# Reshaping a minibinder against an enoyl-CoA hydratase

The binding site on this enoyl-CoA hydratase, from a bacterium of the Terrabacteria group, is a largely hydrophobic surface where helices meet the exposed edge of a β-sheet. A 63-residue minibinder covers it with a helix, a loop and a strand that pairs with that edge.

Target sequence: MQLKPGDHASLSKTITPEDVAEFARITSDTNPLHLDEEYAKQTRFGGRIVHGMLGASLISAVIGTALGGPIYLGQTLKFVKPIRIGETITATAEVIAVREDKHIVTLKTIVTNERGEEVIVGEATVLPI

Starting binder: SLAFSFAIFLLMNAAFRRMFADDDDDDFDGFYEMSARASEDGNSFTITATKNGKTKTEIVRLS

All structures here are computed, and each change in binding reflects how a structure prediction model scores the interface, with nothing measured. Replacements are always in the binder, and each variant is compared with its parent, the best design so far.

## Arg17Asn + Met34Val

In the binder's helix, Arg17 hydrogen-bonds to the target's Ser28 backbone and touches its Asp29. On the strand, Met34 rests against target Met53 and pairs backbones with Leu77.

Predicted affinity is higher, and this variant becomes the parent. Asn17 hydrogen-bonds to target Asp29, while Val34 keeps the methionine's contacts. Valine's β-branched shape suits strands and may steady this one, though either replacement could explain the gain.

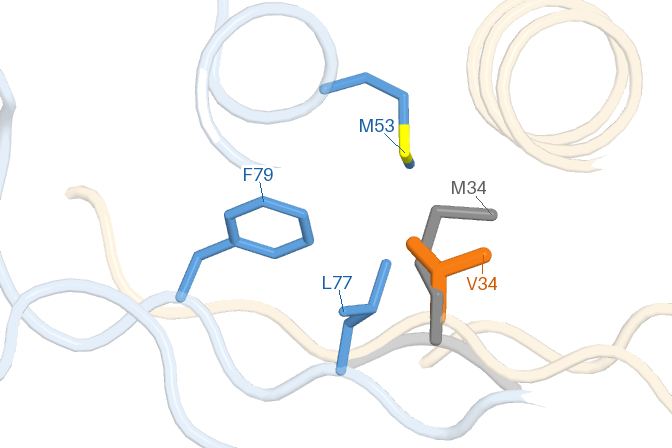
Met34Val beside target Met53, Leu77 and Phe79, with the old side chain gray, the new one orange and target residues blue. Only one of the repeated predictions is pictured each time, with dashes for its possible hydrogen bonds; the description keeps to bonds found in a majority of the models.

## Phe4Ile + Ala36Asp

Phe4, in the helix, touches target Tyr72, and Ala36 makes a backbone hydrogen bond with target Gln75.

The variant ranks far worse, and the model finds no reliable placement for it. Aspartate is a poor strand former and might disturb the pairing, but losing the aromatic ring could matter too.

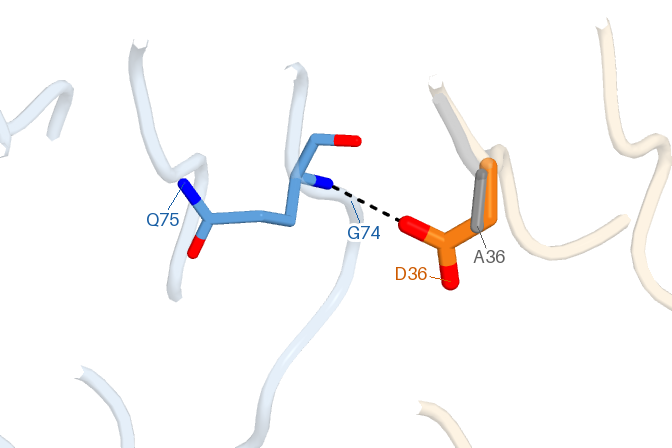
Ala36Asp with target Gly74 and Gln75.

## Ser5Tyr + Phe31Tyr

Ser5 sits in the helix against target Ser60 and Tyr72. In the loop, Phe31 touches target Val80.

This pair is predicted to be beneficial and is carried forward. Tyr5 additionally reaches target Ile63, Gly64, Gly69 and Pro70, hydrogen-bonding to the backbones of the last two. Tyr31 adds target Lys78, and binder Val34 now meets target Phe79. Broader coverage may explain the gain, though neither tyrosine is tested alone.

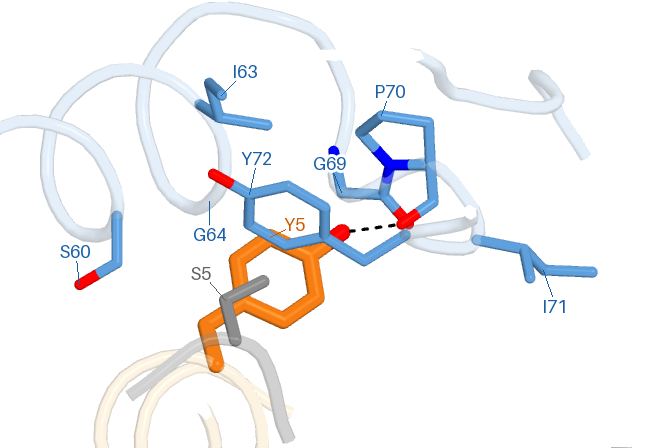
Ser5Tyr among target Ser60, Ile63, Gly64, Gly69, Pro70 and Tyr72.

## Phe9Arg + Val34Met

Phe9 projects from the helix into a pocket lined by target Met53, Ala56, Ser57, Ile59, Ser60, Tyr72, Gln75 and Leu77. Val34 touches target Met53 and Phe79.

Predicted affinity is much lower. Arg9 retains only target Ser57 and a hydrogen bond to Ser60, whereas Met34 keeps the valine's contacts. The likelier culprit is the arginine, whose charge suits a mostly nonpolar pocket poorly.

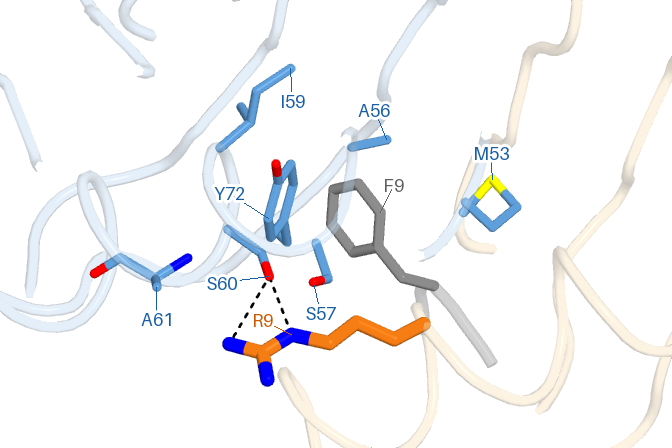
Phe9Arg near target Met53, Ala56, Ser57, Ile59, Ser60 and Tyr72.

## Ala14Arg + Asp29Ala

Ala14, in the helix, has no lasting contact with the target. The binder's loop residue Asp29 only grazes target Arg44 and Phe45.

By the score, this variant is inferior. Arg14 finds no steady partner, Ala29 just brushes target Arg44, and binder Tyr31 loses target Lys78. Removing a negative charge near Arg44 may cost something, but the contacts explain little.

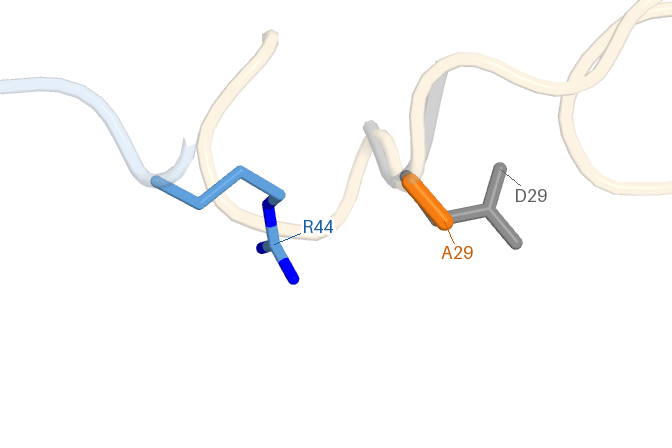
Asp29Ala beside target Arg44.

## Tyr5Leu + Ile8Leu

Tyr5 spans the target from Ser60 to Tyr72 and hydrogen-bonds to its backbone. Ile8, a helical turn away, touches target Tyr72.

The combination is predicted to be neutral, so the parent stays. Both leucines contact only Tyr72. Evidently the tyrosine's wider network is dispensable here, unless Leu8, a good helix former, offsets its loss.

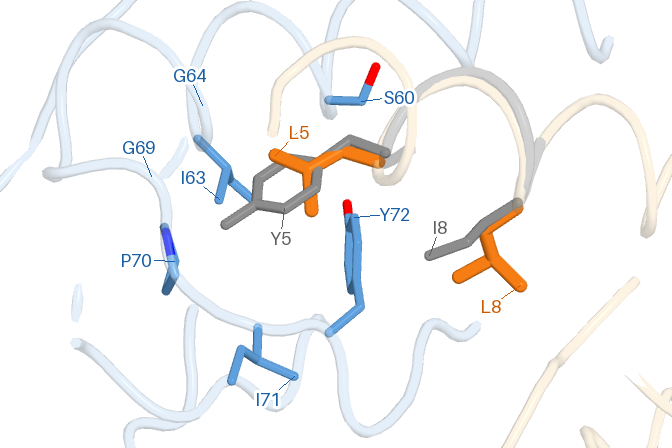
Tyr5Leu and Ile8Leu near target Ser60, Ile63, Pro70 and Tyr72.

## Tyr31Phe + Tyr32Ser

Tyr31 lies against target Lys78 and Val80. Tyr32, on the strand, meets target Phe79 through both its ring and its backbone.

These replacements are computed to be strongly unfavorable. Ser32 keeps only the backbone bond, Phe31 merely skims target Phe79 and Val80, and binder Phe28 loses its hydrogen bond to target Arg44. Less packing probably loosens this end of the strand.

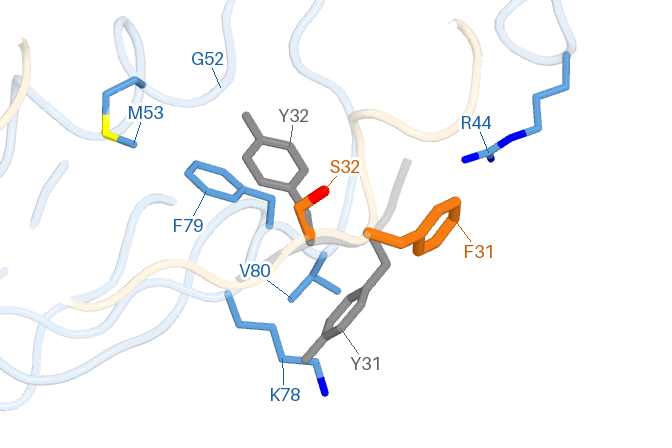
Tyr31Phe and Tyr32Ser with target Arg44, Lys78, Phe79 and Val80.

## Asn13Ala + Val34Ala

From the helix, Asn13 touches target Phe23 and Met53 and hydrogen-bonds to target Asp29. Val34 nestles against target Met53 and Phe79.

The variant ranks worse. Ala13 adds target Thr27, but the bonds from binder positions 13 and 17 to target Asp29 disappear. Ala34 keeps only its backbone pairing. Lost polar bonds and lost hydrophobic bulk could both contribute.

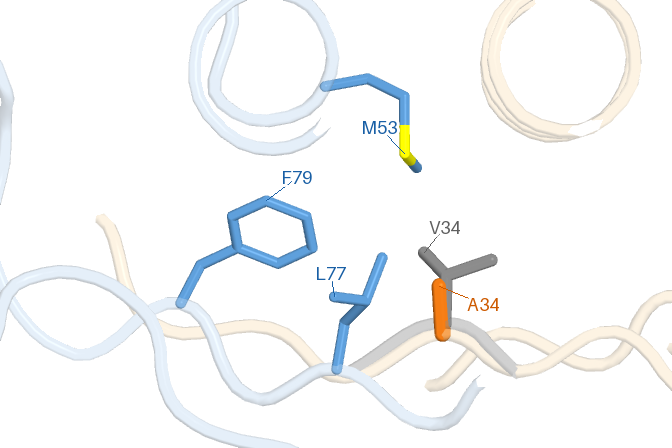
Val34Ala beside target Met53, Leu77 and Phe79.

## Asp29Glu + Tyr32Trp

Binder Asp29 sits at the fringe of target Arg44 and Phe45, while Tyr32 lies on target Phe79.

Predicted affinity falls sharply. Yet Trp32 keeps Phe79 and adds target Met53, and Glu29 still grazes Arg44. The contacts do not account for the drop, though a larger ring or longer acid might strain the region where loop joins strand.

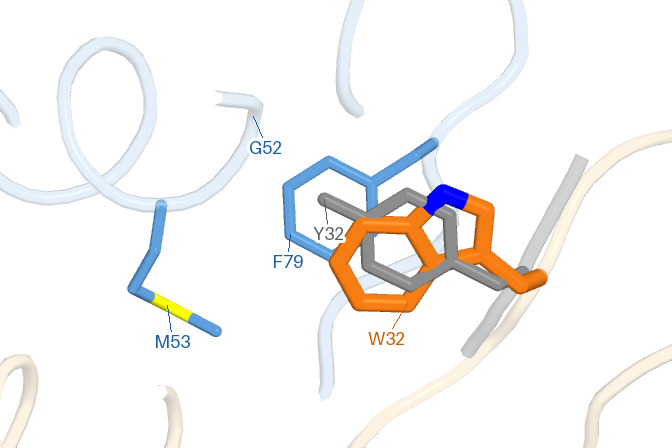
Tyr32Trp with target Gly52, Met53 and Phe79.

## Glu33Pro + Ala36Gln

Both positions belong to the strand, where Glu33 touches target Lys78 and Ala36 pairs with target Gln75.

The result is far inferior by the score, with no trustworthy bound structure. Proline lacks an amide hydrogen and tends to break strands, and it also removes a charge complementary to Lys78. Glutamine may be too bulky as well.

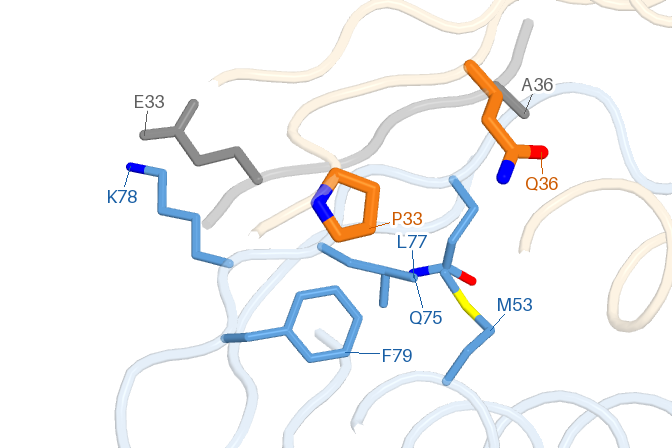
Glu33Pro and Ala36Gln laid onto the parent's pose, near target Gln75, Leu77, Lys78 and Phe79.

## Asn17Gln + Phe28Leu

Asn17 hydrogen-bonds to target Asp29. In the loop, Phe28 contacts target Phe45 and bonds through its backbone to target Arg44.

The pair is predicted to be strongly deleterious. Gln17 preserves its hydrogen bond, but Leu28 leaves both partners for target Leu33. That shift suggests the aromatic ring helps hold the loop in place.

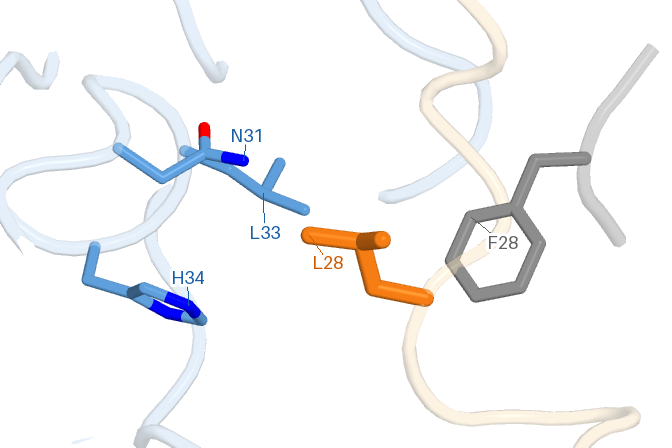
Phe28Leu near target Asn31, Leu33 and His34, with the parent laid onto the new pose.

## Tyr5Leu + Tyr32Met

Tyr5 covers the target patch around Gly64, Pro70 and Tyr72, and Tyr32 rests on target Phe79.

This variant ranks much worse. Leu5 touches only Tyr72, Met32 keeps Phe79, and binder Tyr31 loses target Val80. Since Leu5 is tolerated alongside Leu8, suspicion falls on Met32, whose flexible chain may substitute poorly for a flat ring.

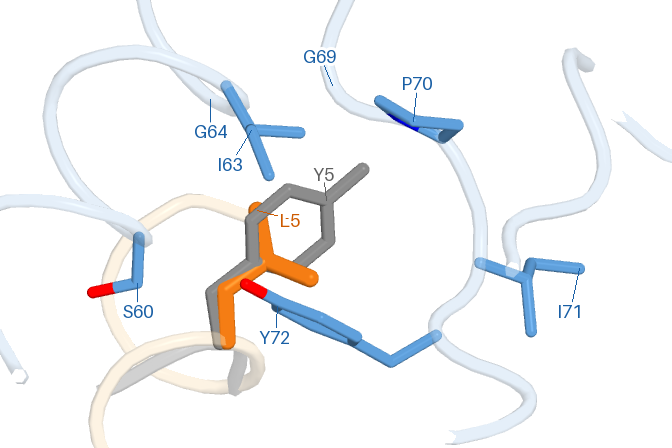
Tyr5Leu among target Ser60, Ile63, Gly64, Pro70 and Tyr72.

## Phe9Arg + Asp29Glu

Phe9 fills the pocket between the target's helix and sheet, while binder Asp29 lightly touches target Arg44 and Phe45.

The change is computed to be highly unfavorable, and the binder's position becomes uncertain. Burying a charge again seems a likely cause, although Glu29 also appears in another poorly ranked variant.

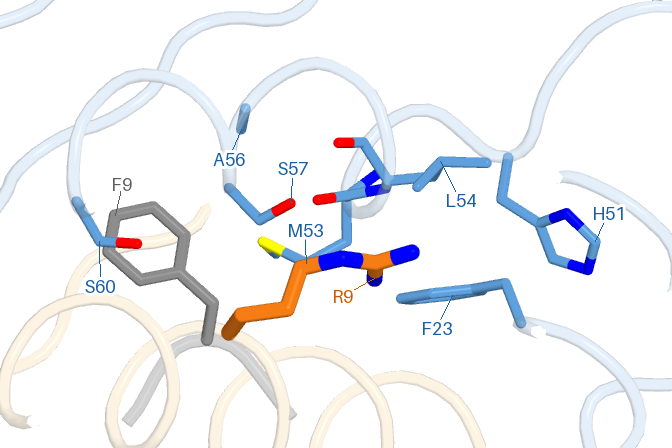
Phe9Arg laid onto the parent's pose, near target Phe23, Met53, Ala56, Ser57 and Ser60.

## Tyr31Asp + Ala38Ser

Tyr31 contacts target Lys78 and Val80. Farther along, the strand's Ala38 touches target Leu73 and pairs with its backbone.

Predicted affinity is lower. Ser38 preserves both interactions, while Asp31 scarcely reaches target Phe79 and Val80. The missing ring is the more plausible cause, as a short carboxylate offers valine little nonpolar surface.

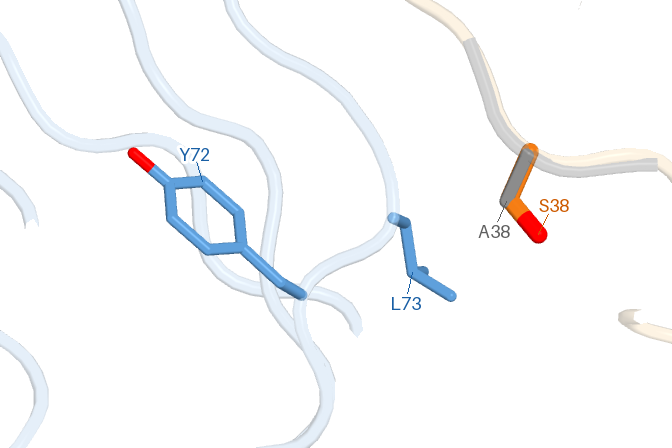
Ala38Ser beside target Tyr72 and Leu73.

## Glu33Arg + Val34Tyr

Glu33 lies beside target Lys78, and its neighbor Val34 fits against target Met53 and Phe79.

The variant ranks far below the parent and yields no dependable pose. Arginine would put like charges together, and tyrosine may overcrowd the space that valine occupies. Either could unseat the strand.

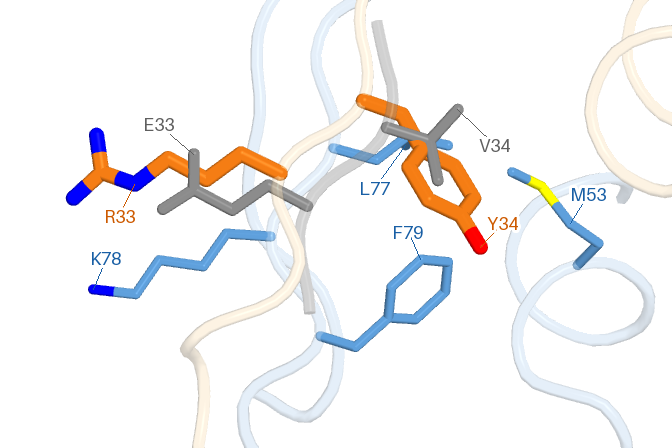
Glu33Arg and Val34Tyr with target Met53, Leu77, Lys78 and Phe79.

## Leu2Tyr + Phe28Leu

Leu2, early in the helix, touches target Ala61, Gly64 and Thr65. Phe28 engages target Arg44 and Phe45.

Together these are predicted to be deleterious. Tyr2 loses Ala61, and Leu28 gives up the Arg44 bond and hardly meets Phe45. Leucine again appears to secure the loop less well, though Tyr2 may share the cost.

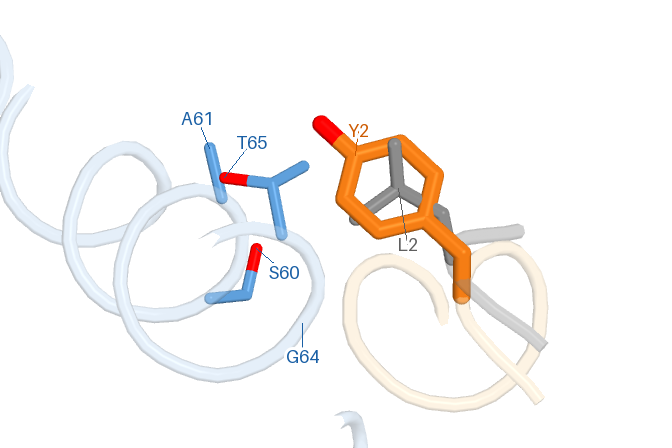
Leu2Tyr near target Ser60, Ala61, Gly64 and Thr65.

## Asn13Phe + Arg37Trp

Asn13 hydrogen-bonds to target Asp29 beside Phe23 and Met53. Arg37, on the strand, only skirts target Leu73 and Gly74.

By the score, the variant is greatly inferior. Phe13 adds target Thr27 and Trp37 lies against target Gly74 and Thr125, but binder positions 13 and 17 no longer hydrogen-bond to target Asp29. As with Ala13, leaving that carboxylate without partners may outweigh the added contact.

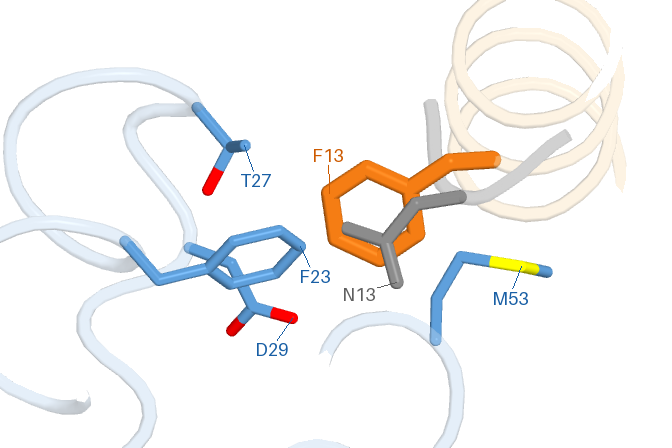
Asn13Phe with target Phe23, Thr27, Asp29 and Met53.

## What the target asks of a binder

The best design carries Ser5Tyr + Arg17Asn + Phe31Tyr + Met34Val, ranks better than the starting binder and has a confidently predicted interface.

Final binder: SLAFYFAIFLLMNAAFNRMFADDDDDDFDGYYEVSARASEDGNSFTITATKNGKTKTEIVRLS

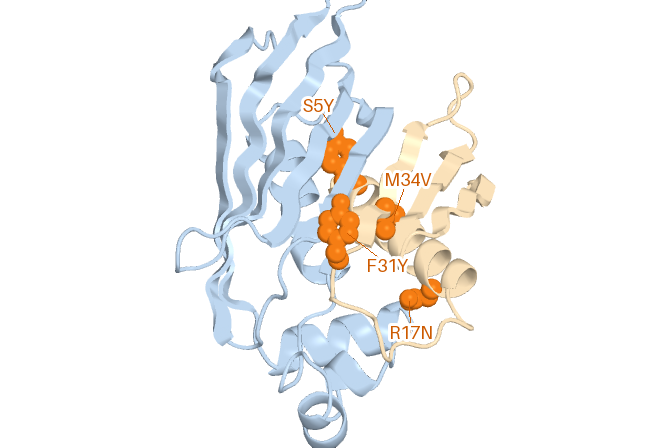
The final complex, with the target pale blue, the binder pale orange and side chains that differ from the start as orange spheres.

Because replacements come in pairs, lessons about single positions are inferences. On the binder's helix, the predictions favor a large hydrophobe, Phe9, in the pocket around target Met53 and Leu77, with Asn13 and Asn17 offering hydrogen bonds to target Asp29. Position 5 accepts tyrosine, or leucine when paired with Leu8.

In the binder's loop, they favor Phe28 against target Phe45, Tyr31 over target Lys78 and Val80, and retaining aspartate at 29. The strand does best with intact backbone pairing along target Leu73 to Phe79, supported by Tyr32, an acidic Glu33, a compact hydrophobic Val34 and a small Ala36.

The predictions argue against charge in the Phe9 pocket, nonpolar residues at binder position 13, proline in the strand, and serine, methionine or tryptophan at 32. Extra bulk that adds contacts does not reliably raise predicted affinity.